User: The target is the Halobacterial output domain-containing protein from Halolamina.

Target sequence: MDRDNQGVAERVVGAVATVSGVDPLVLPPLYDAIDPDALDALVEGMTDGEVVFTYAECEITVTAAGVIDVEGSGPATRSAETVPTSN

Starting minibinder: SKPIIDVAKMPASSGIRIRPDNGSDGDDREEFVVEANGKKYDVEIYKQSDGDFLALIYDLEEGDLSFLIVPNPDSFDEVKEYVKEFLEEQ

In silico complex, binder last:
């Protein structure tokens, strides 16, 4: 039962999938950008500050409190506008 | 509780930036070079607001980043000693 064991790394993948509008399974592996276990351990041990890195063509900021910010549109939307007006 | 040192390595990919300081003054940070076992490391030590210290260790030869969390040490000098001992035991 891992309902409360979602680490920061897993949440980063989910946040990027949401911003990019894609299934998380089609995103590149996170460990190509950053070691997921190291990221989890670092954020758990940090009291202040943040970690910044690039993943899936997004700029990722993770604060010591575990707040994730995703800047960019991801690989699925890099050639299209990010403000849909249809429907 | 007893001191816990957590060791992890990150890949040598470019663009990973760690900012342990939320804009507090520079007195909470020290930087120095350590030579151990024929290798050179660039080390940055940060005093965190809860009294724990974070040491960022850059392997200048292989381009890896490691870090240590040193809970509630007595001083920057104690953290420097831990980092040197850790690197010498590698």
């Amino acid at each position: 039962m891992d309902r409360d064991n979602q680490g920061v790394a897993e949440r980063v993948v989910g946040a990027v999938a949401t911003v990019s509008g894609v299934d998380p399974l089609v995103l590149p592996p996170l460990y190509d950008a950053i070691d997921p276990d190291a990221l989890d351990a670092l954020v758990e041990g940090m009291t202040d500050g943040e970690v910044v890195f690039t993943y899936a063509e997004c700029e990722i900021t993770v604060t010591a409190a575990g707040v994730i910010d995703v800047e960019g549109s991801g690989p699925a939307t890099r050639s299209a506008e990010t403000v849909p007006t249809s429907n | 509780s007893k001191p816990i040192i957590d060791v992890a390595k990150m890949p040598a990919s470019s663009g990973i930036r760690i900012r342990p300081d939320n804009g507090s003054d520079g007195d909470d940070r020290e930087e120095f070079v350590v030579e151990a076992n024929g290798k050179k490391y660039d080390v940055e030590i940060y005093k965190q607001s809860d009294g724990d210290f974070l040491a960022l260790i850059y392997d200048l030869e292989e381009g890896d980043l490691s870090f240590l969390i040193v809970p509630n040490p007595d001083s920057f000098d104690e953290v420097k000693e831990y980092v040197k001992e850790f690197l010498e035991e590698q």

Advisor: All structures and outcomes here are computed predictions rather than experimental measurements.

User: What does the first trial, P11V/F67V, do to the binder?

Advisor: It is expected to reduce affinity. F67, on a binder strand, rests against the target's helical A41 and L42, whereas the smaller valine only grazes L42. Loop position 11 makes little contact either way. The lost hydrophobic coverage may outweigh a new hydrogen bond from binder S14 to target A33.

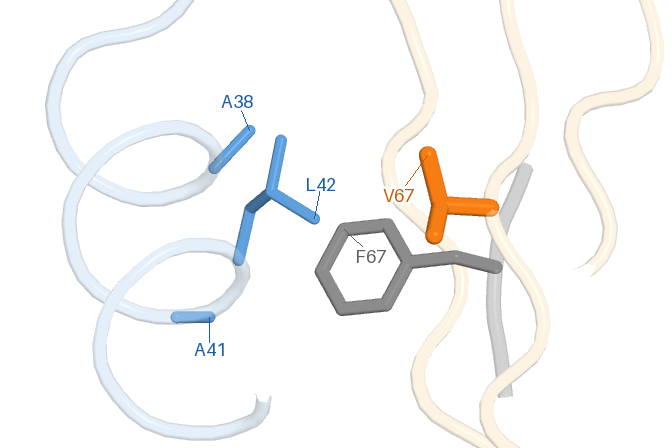
F67V is shown near target A38, A41 and L42, with the old side chain gray, the new one orange and target residues blue. Here and below, any dashes link polar atoms that lie close in one sampled model; the text goes by what most predictions agree on, which may be fewer bonds.

User: What about M10Q/Q48N?

Advisor: The calculation strongly disfavors it. M10, on the binder's first strand, covers target I34, A38 and L42. Glutamine keeps I34 and bonds to the D35 backbone, but leaves the other two. On the fourth strand, the shorter N48 loses the hydrogen bond to target T47 and the packing on M46. Either loss could matter.

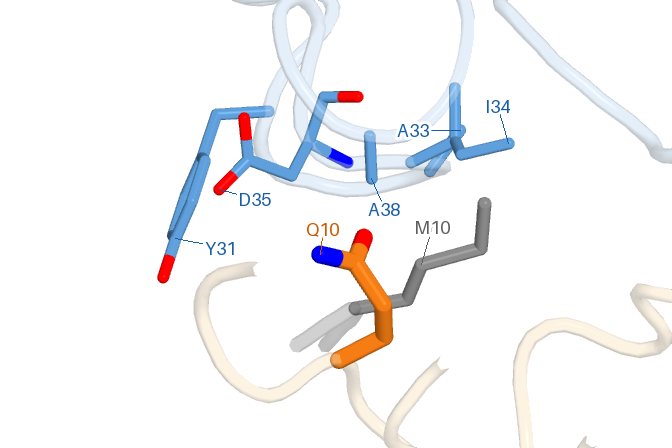
M10Q is shown near target I34, D35 and A38, with the old binder laid onto the new pose.

User: And S49K/D50T?

Advisor: Affinity is expected to fall. These binder loop residues hydrogen-bond to target D48 and T47, respectively. Lysine keeps only the backbone bond and forms no salt bridge, while threonine touches T47 without bonding. The original short polar groups seem to fit better.

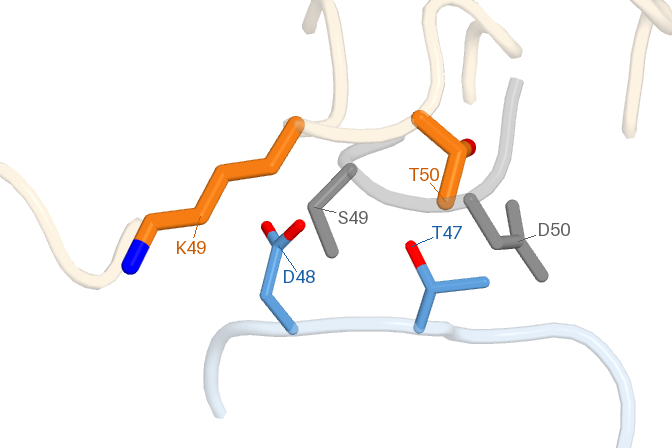
S49K and D50T are shown beside target T47 and D48.

User: How does D50P/L54F fare?

Advisor: It is heavily disfavored, and no reliable binding pose emerges. Proline cannot reproduce aspartate's hydrogen bond to target T47, and phenylalanine might crowd the spot where the binder's strand residue L54 meets target L42. Without a trustworthy pose, both remain guesses.

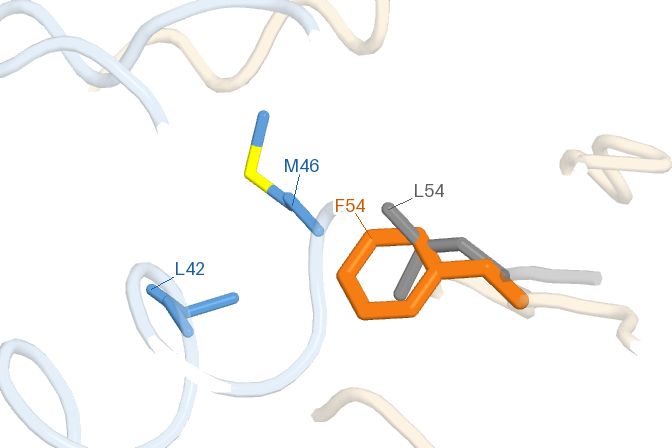
L54F is shown with target L42 and M46.

User: What happens with D6K/M10F?

Advisor: This pair is expected to enhance affinity, and it becomes the current lead. On the first strand, D6 has no lasting target contact, but lysine lies against target A41 and forms a salt bridge with E44. F10 retains methionine's contacts and adds target L39. Charge pairing and fuller hydrophobic packing could both contribute.

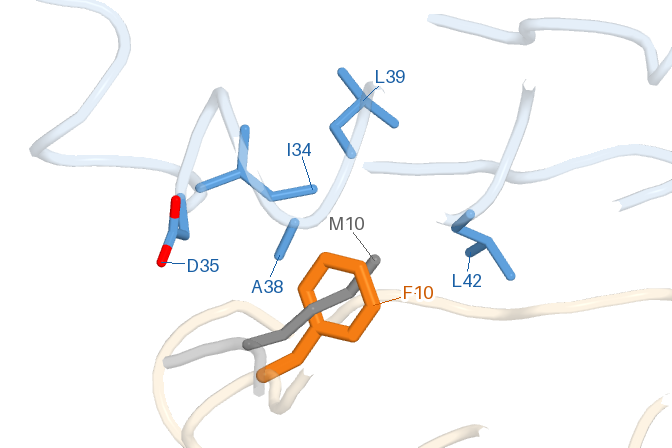
M10F is shown among target I34, D35, A38, L39 and L42.

User: What does adding A8F/K9R to that lead do?

Advisor: The calculation disfavors it. Along the same strand, F8 extends alanine's contact with target A38 to D37 and A41, while R9 loses lysine's faint contacts. The contacts don't readily explain the decline, though a ring beside charged D37 may be a poor match.

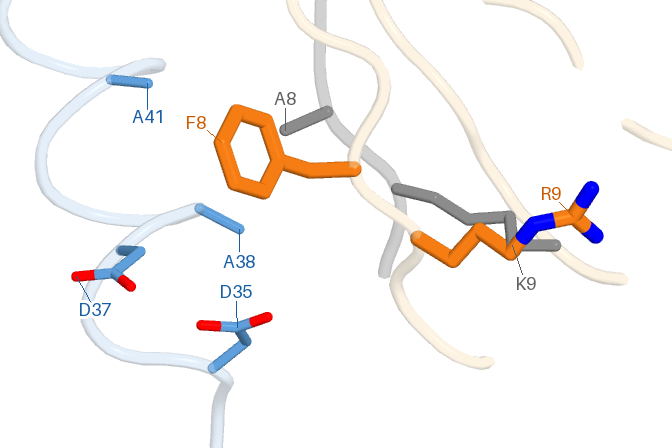
A8F and K9R are shown near target D35, D37, A38 and A41.

User: How about S14A/D21P?

Advisor: These loop mutations are expected to weaken affinity. A14 gains a backbone hydrogen bond with target T54, but binder I16 comes away from target I34. P21 touches target D48 just as aspartate does. The lost packing or proline's backbone constraint may be responsible.

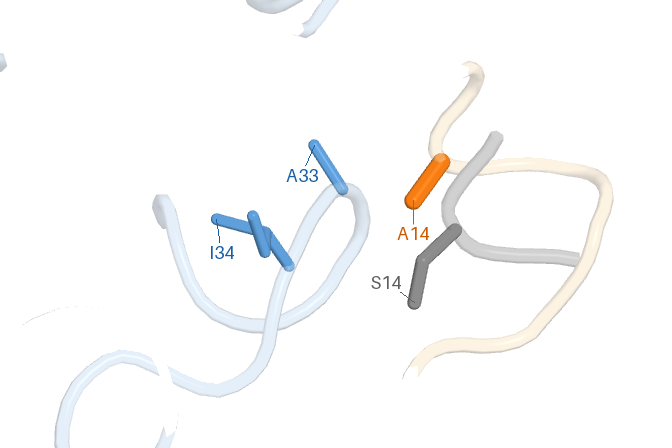
S14A is shown near target A33 and I34.

User: And F10M/D21P?

Advisor: A large drop in affinity is expected. Methionine holds target I34 and A38 but gives up L39 and L42, while P21 again touches D48. The preceding trial shares D21P and suffers less, which hints that the ring at position 10 matters.

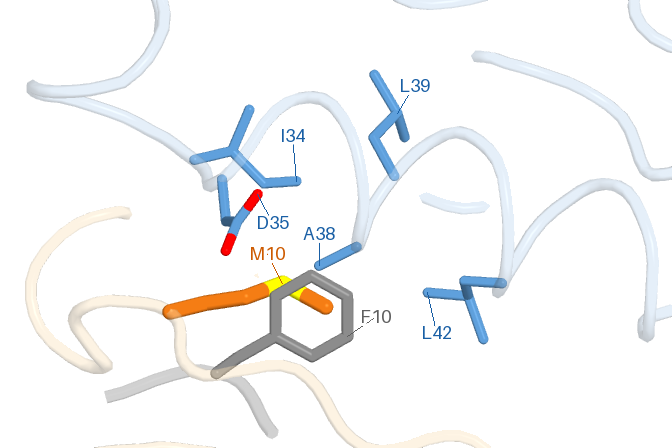
F10M is shown against target I34, A38, L39 and L42.

User: What comes of R17M/I69E?

Advisor: It is disfavored by the calculation. On the binder's second strand, methionine preserves the backbone pairing with target V52 but loses arginine's packing there and its salt bridge to E59. On the sixth strand, E69 still meets target G45, but brings negative charge toward an acidic protein.

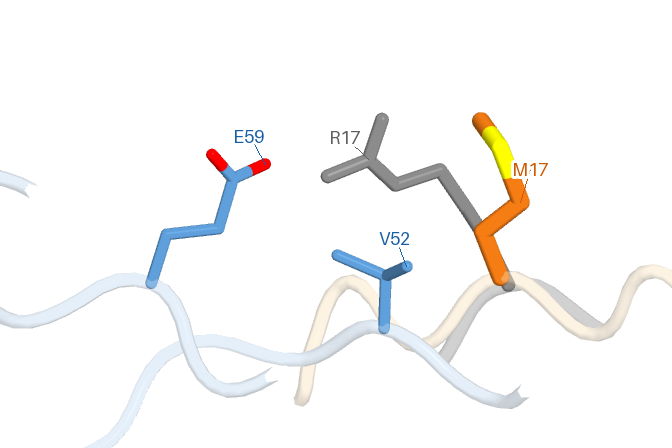
R17M is shown with target V52 and E59.

User: What about F10Y/I16L?

Advisor: Lower affinity is expected. Tyrosine bonds to the backbone of target D35 but loses L39 and L42. In the binder loop, I16 sits against target I34 and V51, which leucine merely brushes. Even these conservative mutations appear to loosen the hydrophobic fit.

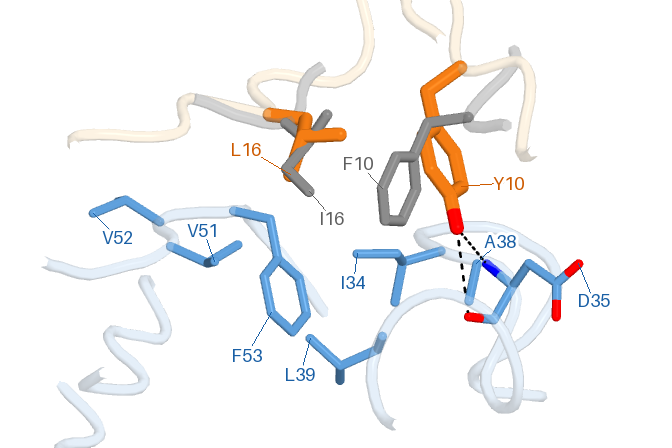
F10Y and I16L are shown near target I34, D35, A38, L39 and V51.

User: How does I16N/I69E turn out?

Advisor: The calculation weighs heavily against it. Polar N16 abandons target I34 and V51, and E69 only skims G45. Binder F10 also loses target L39 and L42, and binder I18 loses M46. Since I69E costs less alongside R17M, position 16 may help seat the neighboring hydrophobic residues.

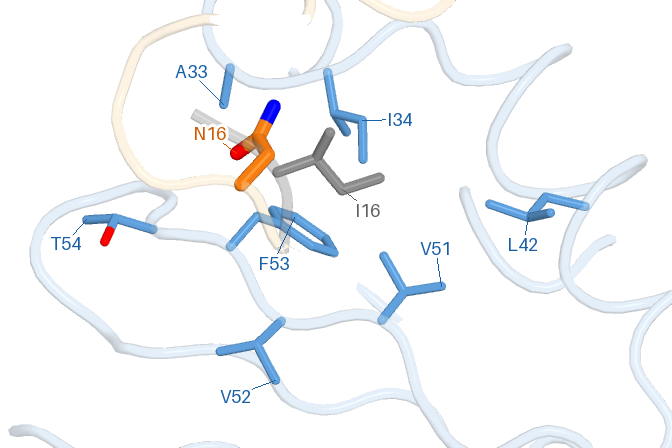
I16N is shown near target I34, V51, V52 and F53.

User: And F10H/Q48V?

Advisor: It is strongly disfavored, with no dependable pose to inspect. Histidine is more polar than the phenylalanine covering the target's hydrophobic patch, and valine lacks the amide with which binder Q48 can bond to the backbone of target G45 and T47. Both are plausible causes.

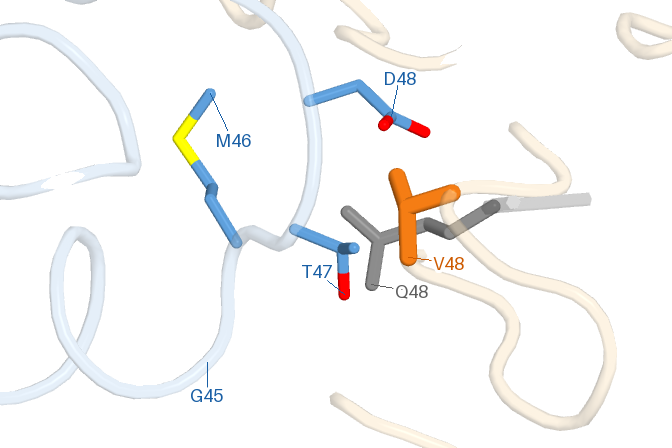
Q48V is shown near target G45, M46, T47 and D48, with the variant laid onto the earlier design's pose.

User: What does F10M/I16V do?

Advisor: It is expected to reduce affinity. M10 again misses target L39 and L42, and the shorter V16 leaves I34 and hardly reaches V51. Both remain nonpolar, so size and shape seem to count too.

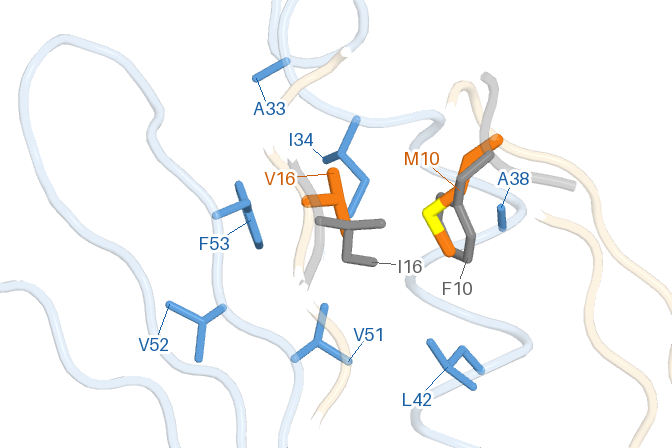
F10M and I16V are shown near target I34, A38, L42 and V51.

User: How about P20G/Q48H?

Advisor: Affinity is expected to fall sharply. Histidine still touches target T47 but loses glutamine's backbone hydrogen bonds and its packing on M46. Glycine makes a lightly contacting binder loop more flexible. Binder I18 also leaves target L42 and M46, suggesting a wider disturbance.

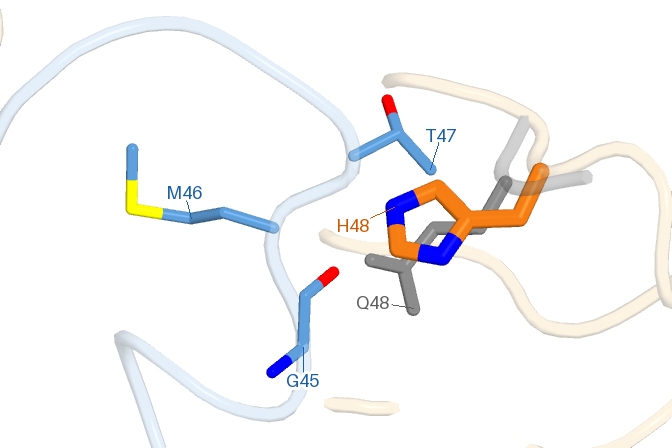
Q48H is shown near target G45, M46 and T47, with the old binder laid onto the new pose.

User: What happens with K2P/I18Y?

Advisor: The calculation favors it, so it joins D6K/M10F in the current lead. On the second strand, Y18 gives up isoleucine's contact with target L42, keeps M46, reaches G49 and hydrogen-bonds to the D48 backbone. Binder A8 now meets target L42, and binder D21 bonds to the G49 backbone. Loop position 2 has no lasting contact either way, so tyrosine is the likelier contributor, though it is not tested alone.

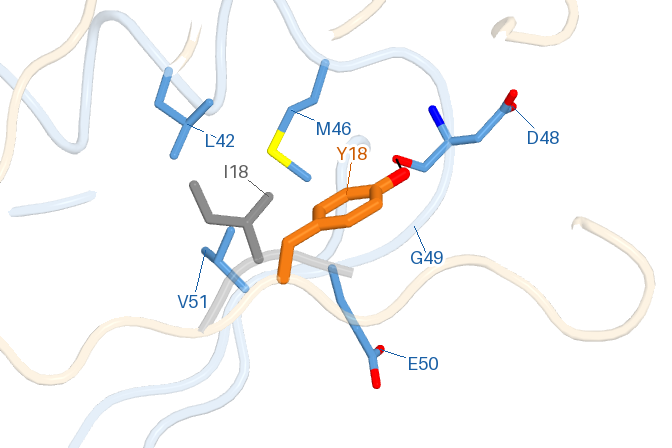
I18Y is shown among target L42, M46, D48 and G49.

User: And F10M/Y18F on that lead?

Advisor: A large loss of affinity is expected. F18 stays against target M46 and G49 and touches E50, but has no hydroxyl to bond with D48. M10 loses target L39, and binder Q48 also loses a bond to the target's D48 backbone.

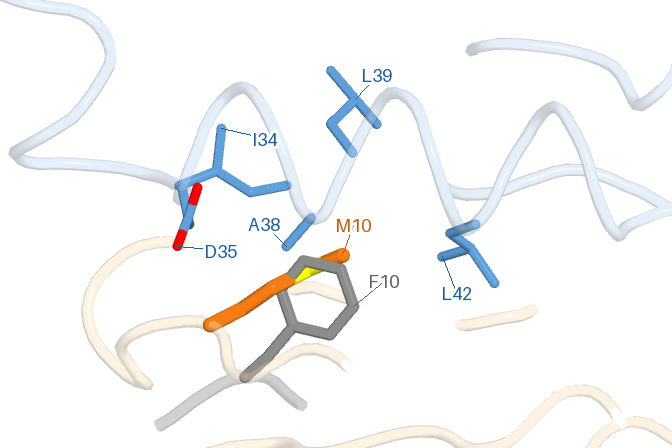
F10M is shown beside target I34, A38, L39 and L42.

User: What about G15I/Y18F?

Advisor: This pair is strongly disfavored by the calculation. Loop residue I15 gains a backbone bond with target V52, but binder I16 loses target I34, and F18 again lacks the D48 bond. Two steep declines sharing Y18F suggest that the hydroxyl matters, although each includes another mutation.

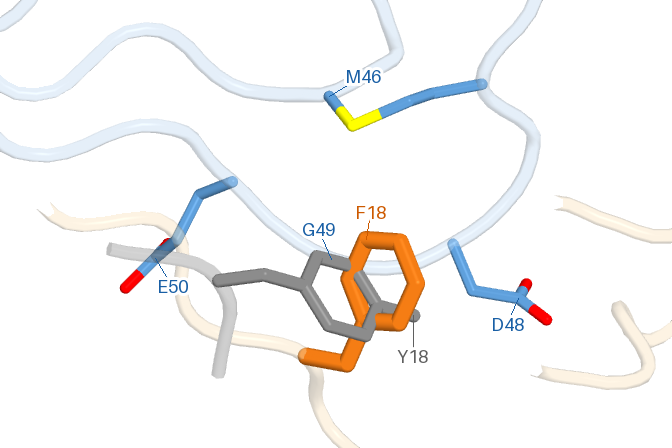
Y18F is shown near target M46, D48, G49 and E50, with the old binder laid onto the new pose.

User: Which design is best overall?

Advisor: The one carrying K2P/D6K/M10F/I18Y, which the calculation greatly favors over the start and models with a confident interface.

Final sequence: SPPIIKVAKFPASSGIRYRPDNGSDGDDREEFVVEANGKKYDVEIYKQSDGDFLALIYDLEEGDLSFLIVPNPDSFDEVKEYVKEFLEEQ

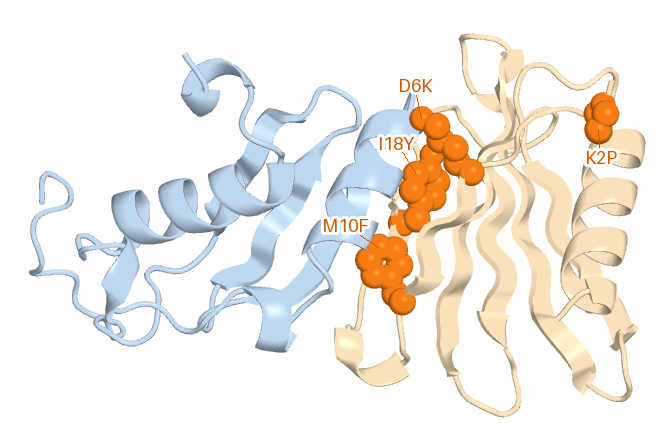
The final complex is shown with the target pale blue, the binder pale orange and side chains that differ from the start as orange spheres.

User: What does this target want from a binder?

Advisor: The predictions favor well-fitted hydrophobic side chains: binder F10 over target I34, A38, L39 and L42, I16 against I34, V51 and F53, and F67 on L42. Beside them, binder R17 and R19 pair their backbones with target V52 and E50, and positive charges at K6 and R19 meet target E44 and E50.

Around target G45 to G49, the predictions favor hydrogen-bonding groups: tyrosine at binder position 18, glutamine at 48, serine at 49 and aspartate at 50.

They argue against smaller or more polar residues at binder positions 10 and 16, extra bulk at 8, and removing those hydrogen-bonding groups. Because the mutations come in pairs, each single-position preference remains an inference.